The target is a PsbP C-terminal domain-containing protein from Planctomycetaceae.

Target sequence: MSSRIWLLLITLVVATGCESRPSAPVLSDAPVYQNDQAGFRFRVPDGWLQTASTYLPPGELESERFVVRYQMRSPEQGANLQVLAVNDAPGLDLAEHHAGPSFRVDRWKPQAEPEALEIGGADGVRLVYSGRIGKREMTKEIVAFRRDDGRVYSFVGLFWSTDEKARQQIRRAVESIVWRG

Starting binder sequence: GDPRAIREILVGLDPGERPVVLRVTLRVRATGEEITFHPRLAPDNRELTIEALSDIEVRVEPVASLPW

Predicted complex (target, then binder):
């Protein structure tokens, strides 16, 4: 047994357990989404379809430019979780911003006062709305994070107001967020 | 083509394949700016649809580990 063979075998076998491994999660069986520019990761709901959309300026739908949009949808329940990024600005009222048009609803009705919270090393605010899509009462539940890169990252959940399973799947996904730094 | 058109790219996990973490790189041709993200495909979440403007280059490759 030579030291060259040992180092090669150690490198190949230990690569799954080397010192760089504690800084990067590689052994999780959970579905994970990580965004390097935004510096977050989270566990996506099991069995949901993944759509990653990016709308770069110009051509974004709102008065502020979207940098990144990610959309996961339940294949069976019509539930939705999106991650939006917008440029932060003085005077940006997040509760008013998210009450505006989305998901073909012209105006979302606030259902609670904004709630401050902390998730995964970042301060955020929960915003909860109701709206009507067809014959269904829908809940739009948002957790928004103002980050030091000058952006607001909003995790936007949409589900039937009576769909407790989708509500919990979305809340678990949002609660799993880890922010870099 | 129309630089405002949206292009769809479907990436899927074949039946029987092990879970994989992908590196997706979106590069804006006009500026060279890049956006990188890492979705995971698994048997219970087998597909990823990438929607990008037509003037954005898209590269998808498997990776052994997340960068952080």

Nothing here is measured: all structures and effects on binding are computed predictions.

Step 1 applies p.Phe37His + p.Glu51Leu + p.Leu66Val to the starting binder and is strongly disfavored by the calculation. Originally, binder Phe37 rests against target Tyr33, Ala52 and Tyr70, Glu51 hydrogen-bonds to target Ser53, and Leu66 meets target Gln34. The variant cannot be placed reliably, so its contacts are unknown. A more polar ring at 37 or the loss of a hydrogen-bonding side chain at 51 could matter, but the edits cannot be separated. The starting binder remains the incumbent.

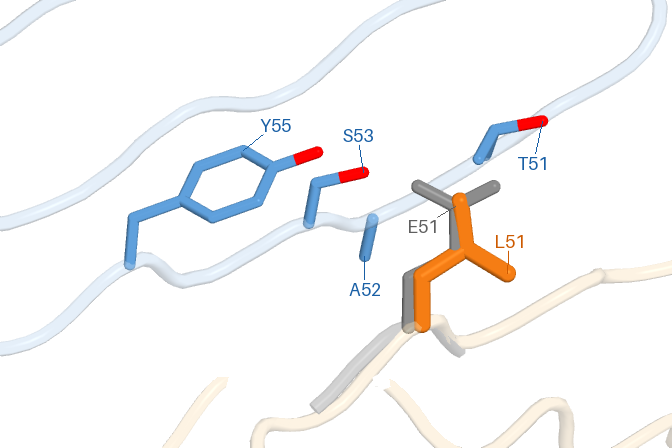
The p.Glu51Leu edit overlaid on the earlier pose, with the old side chain gray, the new one orange and target Thr51, Ala52, Ser53 and Tyr55 blue. Each close-up shows one of several predicted models, with close polar atoms joined by dashes; the discussion ignores those that don't recur across predictions.

In step 2, p.Arg40Gly + p.Leu41Met + p.Asp44Glu underperforms badly in silico and is dropped. The incumbent's Arg40 hydrogen-bonds to the backbone of target Asp29 and Ala30, Leu41 grazes target Gln50, and Asp44 lies near the like charge of target Asp46. Again no dependable complex emerges. Glycine removes the side-chain bonds and may loosen the binder's third strand, while glutamate keeps the negative charge at 44.

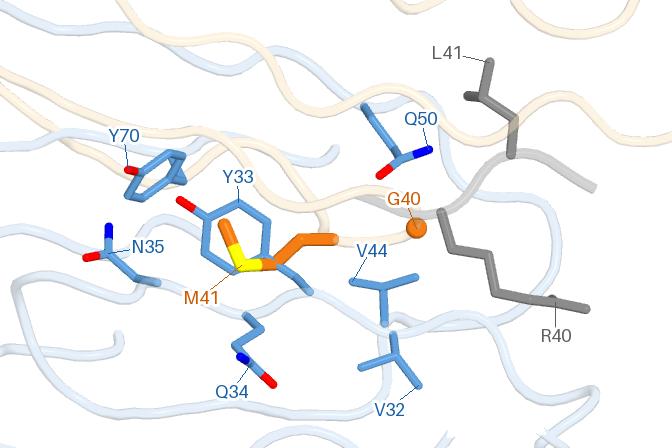
The p.Arg40Gly + p.Leu41Met edits overlaid on the earlier pose, near target Val32, Tyr33, Gln50 and Tyr70.

Step 3, p.Asp14Glu + p.Val28Arg, gives much higher predicted affinity and becomes the incumbent. Binder loop position 14 has no lasting target contact with either side chain. On the second strand, Val28 has none either, and its replacement sits near target Arg65, a pairing of like charges that does not explain the gain. Changes elsewhere may contribute: binder Ile35, Thr36 and Pro43 now lie against target Val67, Asp36 and Asp29, respectively, and binder Asp44 is no longer close to target Asp46.

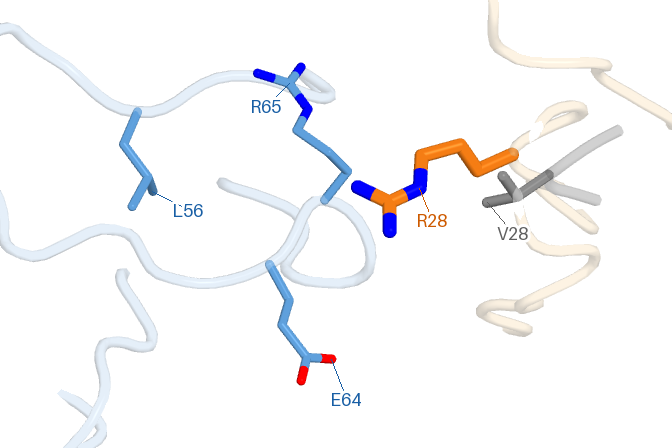
The p.Val28Arg edit with target Leu56, Glu64 and Arg65.

Step 4 brings p.Pro39Val + p.Asp44Ser + p.Leu53Lys, which is favored by the calculation and carried forward. Where binder Pro39 only brushes the target, Val39 settles against target Tyr33 and Tyr70. Valine also suits a strand better than proline, which lacks a backbone hydrogen-bond donor. Binder Lys53 keeps the backbone bond to target Thr54 and adds contact with Tyr55, while position 44 has no steady partner before or after. Better packing is a plausible cause, though no single edit can be credited.

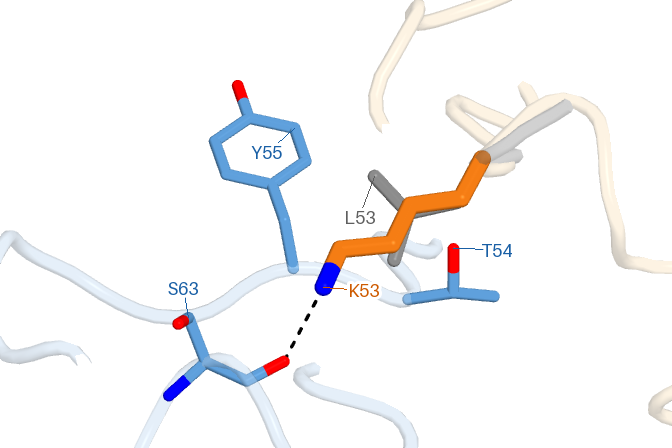
The p.Leu53Lys edit with target Thr54, Tyr55 and Ser63, the old binder overlaid on the new pose.

With p.Arg28Glu + p.Thr36Glu + p.Arg40Gln, step 5 leaves predicted affinity about the same, and the incumbent stays. Binder Gln40 reproduces arginine's hydrogen bonds to the backbone of target Ser28 and Ala30, suggesting that a donor matters more here than a charge. Binder Glu28 still touches target Phe66 but lacks the bond that Arg28 now makes to the target's Glu64 backbone. Binder Glu36 trades backbone bonds to target Asp36 and Gln37 for a like-charge approach to Asp36, with no evident net cost.

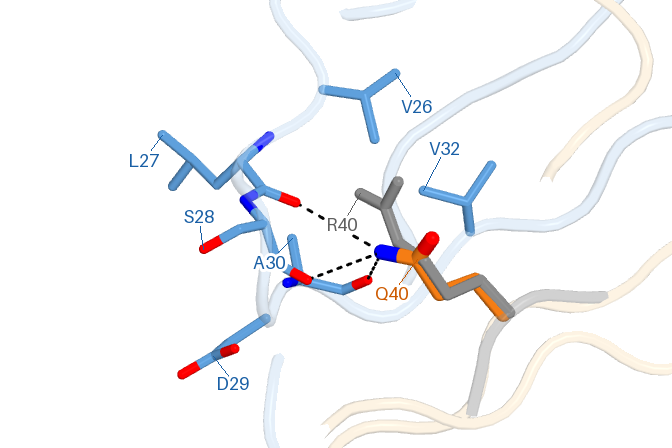
The p.Arg40Gln edit with target Ser28, Ala30 and Val32.

Step 6, p.Phe37Trp + p.Ala52Arg + p.Leu66Gly, is predicted to be very harmful. Binder Trp37 meets the same target residues as phenylalanine, Tyr33, Ala52 and Val68, but the binder shifts on the target. Its Gly66 gives up leucine's contact with target Val32, and Arg52, like alanine, only skims target Thr54. The larger ring may force the shift, although the other edits could share the blame.

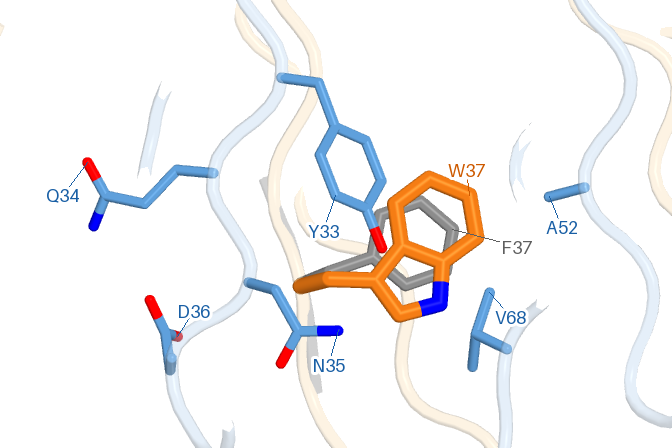
The p.Phe37Trp edit with target Tyr33, Ala52 and Val68, the old binder overlaid on the new pose.

For p.Pro19Ile + p.Phe37Arg in step 7, predicted affinity is far lower. Binder Pro19 had lain against target Asp29, and Phe37 against the largely nonpolar patch of target Tyr33, Ala52 and Val68. The variant has no trustworthy placement. The cost of burying a long, charged side chain in that patch is a reasonable but unproven explanation.

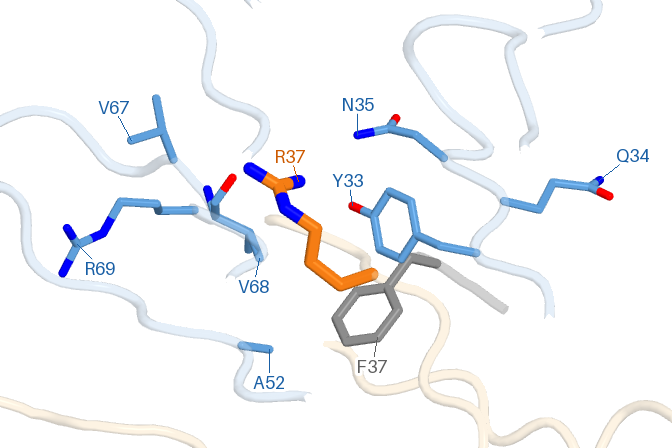
The p.Phe37Arg edit overlaid on the earlier pose, near target Tyr33, Ala52 and Val68.

Step 8 tests p.Leu13Gln + p.Arg40Gly, which underperforms the incumbent in silico. Binder Gly40 retains backbone pairing with target Val32 but loses arginine's packing and its bonds to target Ser28 and Ala30. Binder Gln13 loses leucine's contact with target Leu9. Together with step 2, this suggests that backbone pairing alone is not enough at 40, though glycine comes with other edits in both cases.

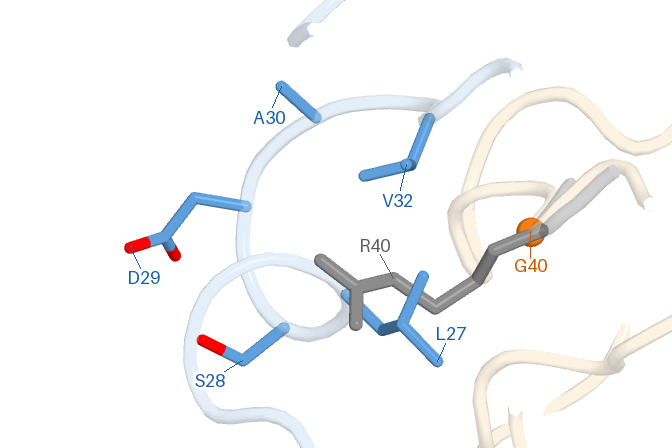
The p.Arg40Gly edit with target Ser28, Ala30 and Val32.

In step 9, p.Arg4Lys + p.Phe37Ile is predicted to be harmless, but offers no gain and is not kept. Binder position 4 has no stable target contact either way. Ile37 keeps target Tyr33 as a partner and exchanges Ala52 and Val68 for Asn35, while binder Lys53 gains a salt bridge to target Glu62. An aromatic ring at 37 therefore appears dispensable in this setting.

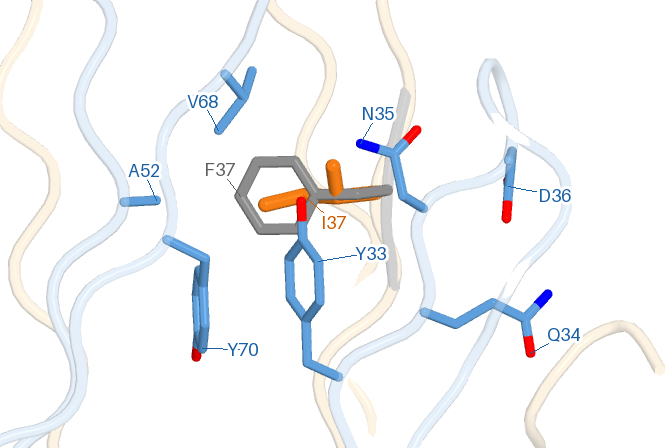
The p.Phe37Ile edit with target Tyr33, Asn35, Ala52 and Val68.

Step 10, p.Arg40Lys + p.Val60Ile, is about level with the incumbent in silico and does not replace it. Binder Lys40 donates a hydrogen bond to the backbone of target Ser28 and lies against Asp29 and Val32, so another long, flexible donor seems able to stand in for arginine. Binder Ile60 loses valine's contact with target Leu7, hinting that this N-terminal contact contributes little.

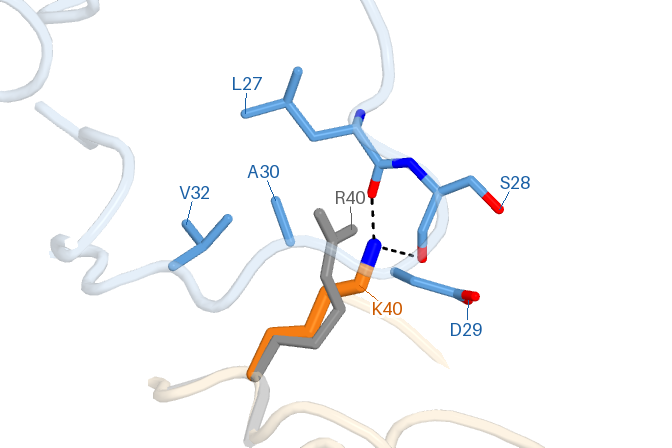
The p.Arg40Lys edit with target Ser28, Asp29 and Val32.

Step 11 introduces p.Leu26Met + p.Phe37Asn; the calculation is essentially indifferent, and the incumbent stands. Binder Asn37 gives up target Ala52 and Val68 but both touches and hydrogen-bonds to Tyr33. Meanwhile binder Met26 reaches beyond leucine's partner, target Phe66, to Thr54 and Val68. Flexible methionine may cover surface that the ring vacates, so asparagine might not be harmless alone.

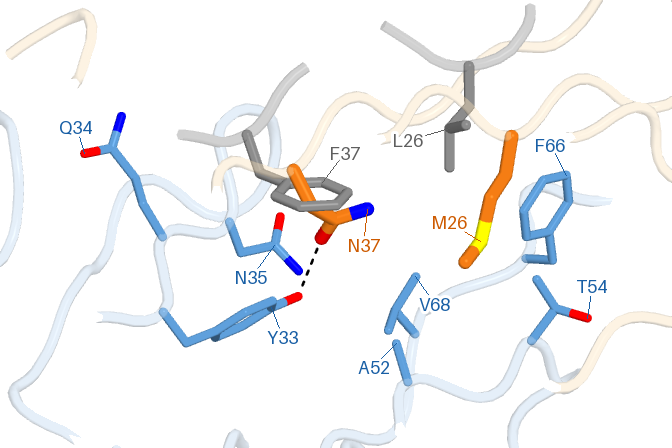
The p.Leu26Met + p.Phe37Asn edits with target Tyr33, Thr54, Phe66 and Val68.

After p.Arg4Ser + p.Ile35Val in step 12, predicted affinity is about unchanged, and neither edit is retained. Binder position 4 still has no regular partner. Val35, one carbon smaller than isoleucine, lets go of target Val67 but holds Phe66 and Val68. A branched nonpolar side chain of either size appears adequate.

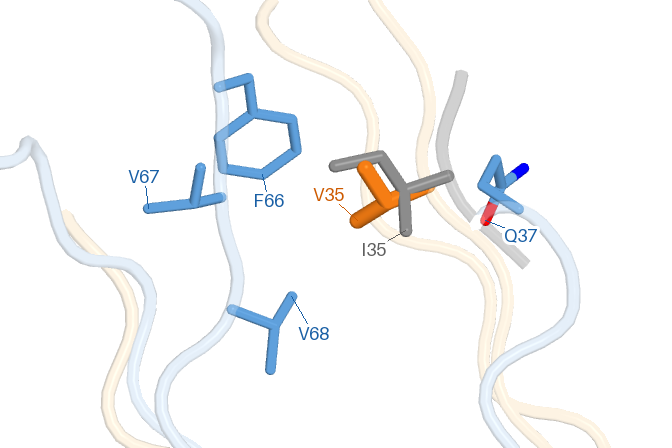
The p.Ile35Val edit with target Phe66, Val67 and Val68.

Step 13, p.Gly12Arg + p.Ala52Pro, outperforms the incumbent in silico and takes its place. Direct contacts do not explain why: binder Arg12 has no persistent partner where glycine had grazed target Leu7, and Pro52 remains at the fringe of target Thr54. Both edits restrict backbone freedom and might steady the binder. Elsewhere, binder Ala42 gains contact with target Pro31, and Ser44 meets target Asp46 and pairs with the Gly47 backbone, while other contacts, including binder Val39 with target Tyr33, lapse.

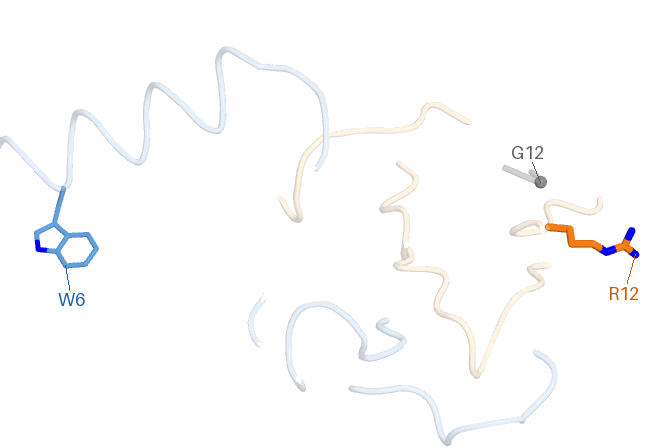
The p.Gly12Arg edit with target Trp6.

In step 14, p.His38Leu + p.Arg40Trp + p.Pro43Tyr is heavily disfavored by the calculation. Binder Leu38 cannot make histidine's side-chain hydrogen bond to target Asp36. Trp40 spreads across target Ser28 through Val32 but forfeits arginine's bonds to the backbone of Leu27 and Ala30, and binder position 43 stays peripheral. Pairing between binder Thr36 and target Asp36 also disappears. Broader packing seems a poor substitute for hydrogen bonds along this polar edge.

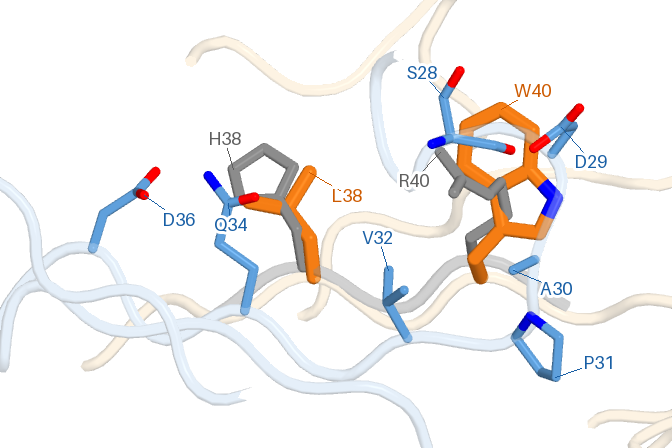
The p.His38Leu + p.Arg40Trp edits with target Ser28, Ala30, Val32, Gln34 and Asp36.

Step 15 makes p.Val39Thr + p.Leu48Val, and predicted affinity is sharply lower. In the incumbent, Val39 and the fourth-strand Leu48 both press on target Tyr70. Binder Thr39 instead forms hydrogen bonds to target Gln50, Tyr70 and the Val32 backbone, while the shorter Val48 keeps Gln50 but no longer reaches Tyr70. The new bonds may fail to repay the cost of taking a hydroxyl out of water and losing nonpolar contact with the ring.

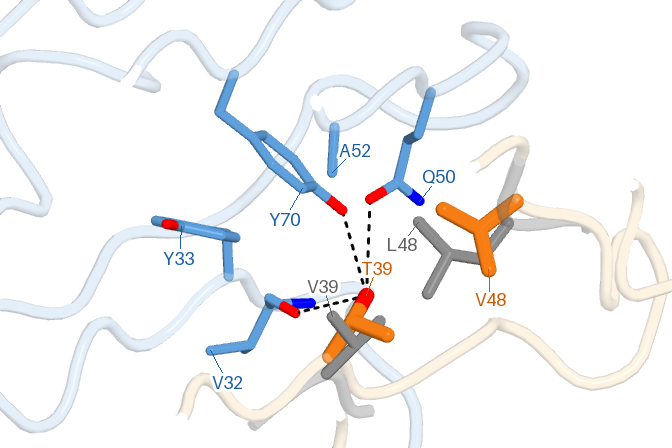
The p.Val39Thr + p.Leu48Val edits with target Val32, Gln50 and Tyr70.

Step 16, p.Leu48Gly + p.Ile56Met + p.Ala64Val, is predicted to be severely harmful. Binder Gly48 loses target Tyr70 and scarcely reaches Gln50. Position 56 moves from target Phe66 to Thr54, and binder Arg28 and Glu33 also come away from Phe66; binder position 64 has no steady contact in either form. Shortening Leu48 again accompanies a large loss, which implicates it without isolating it.

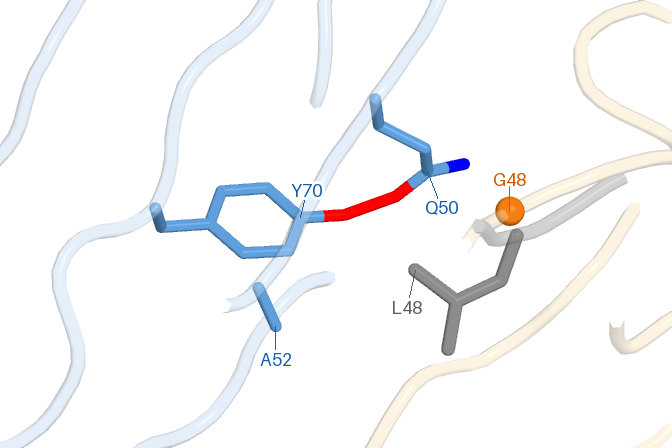
The p.Leu48Gly edit with target Gln50, Ala52 and Tyr70.

The best design is the incumbent from step 13, carrying p.Gly12Arg + p.Asp14Glu + p.Val28Arg + p.Pro39Val + p.Asp44Ser + p.Ala52Pro + p.Leu53Lys. Its interface is confidently modelled, and its predicted affinity is far higher than the starting binder's.

Final binder sequence: GDPRAIREILVRLEPGERPVVLRVTLRRRATGEEITFHVRLAPSNRELTIEPKSDIEVRVEPVASLPW

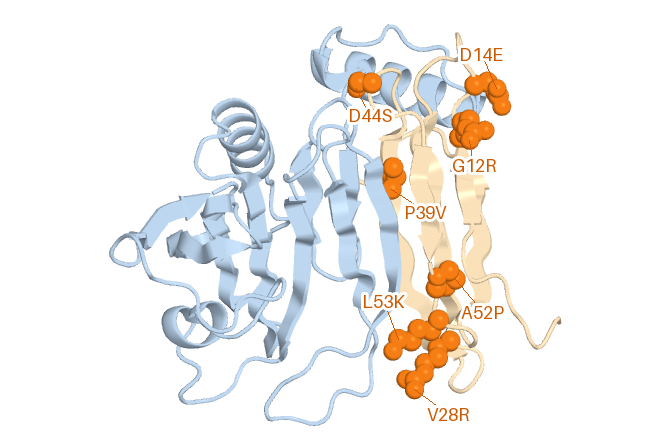
The final complex, with the target pale blue, the binder pale orange and side chains that differ from the start as orange spheres.

The predictions favor a binder that pairs backbones with two target strands: binder Thr36, His38 and Arg40 with target Asp36, Gln34 and Val32, and binder Thr49 and Glu51 with target Gln50 and Ala52. Between these, they favor nonpolar Val39 and Leu48 against target Tyr70. Binder Leu26, Arg28, Glu33, Ile35 and Ile56 gather around target Phe66, with valine also acceptable at 35. Binder Trp68 lies against target Phe40, Arg41 and Trp179, though no edit tests its importance.

At binder position 40, the calculation prefers a flexible hydrogen-bond donor, whether arginine, lysine or glutamine, and at 38 it appears to prefer a side chain that can bond to target Asp36. Position 37 accepts phenylalanine, isoleucine or, alongside Met26, asparagine against target Tyr33. The choices to avoid, all inferred from combined edits, are histidine, tryptophan or arginine at 37, glycine or tryptophan at 40, a polar residue at 39, and a side chain shorter than leucine at 48.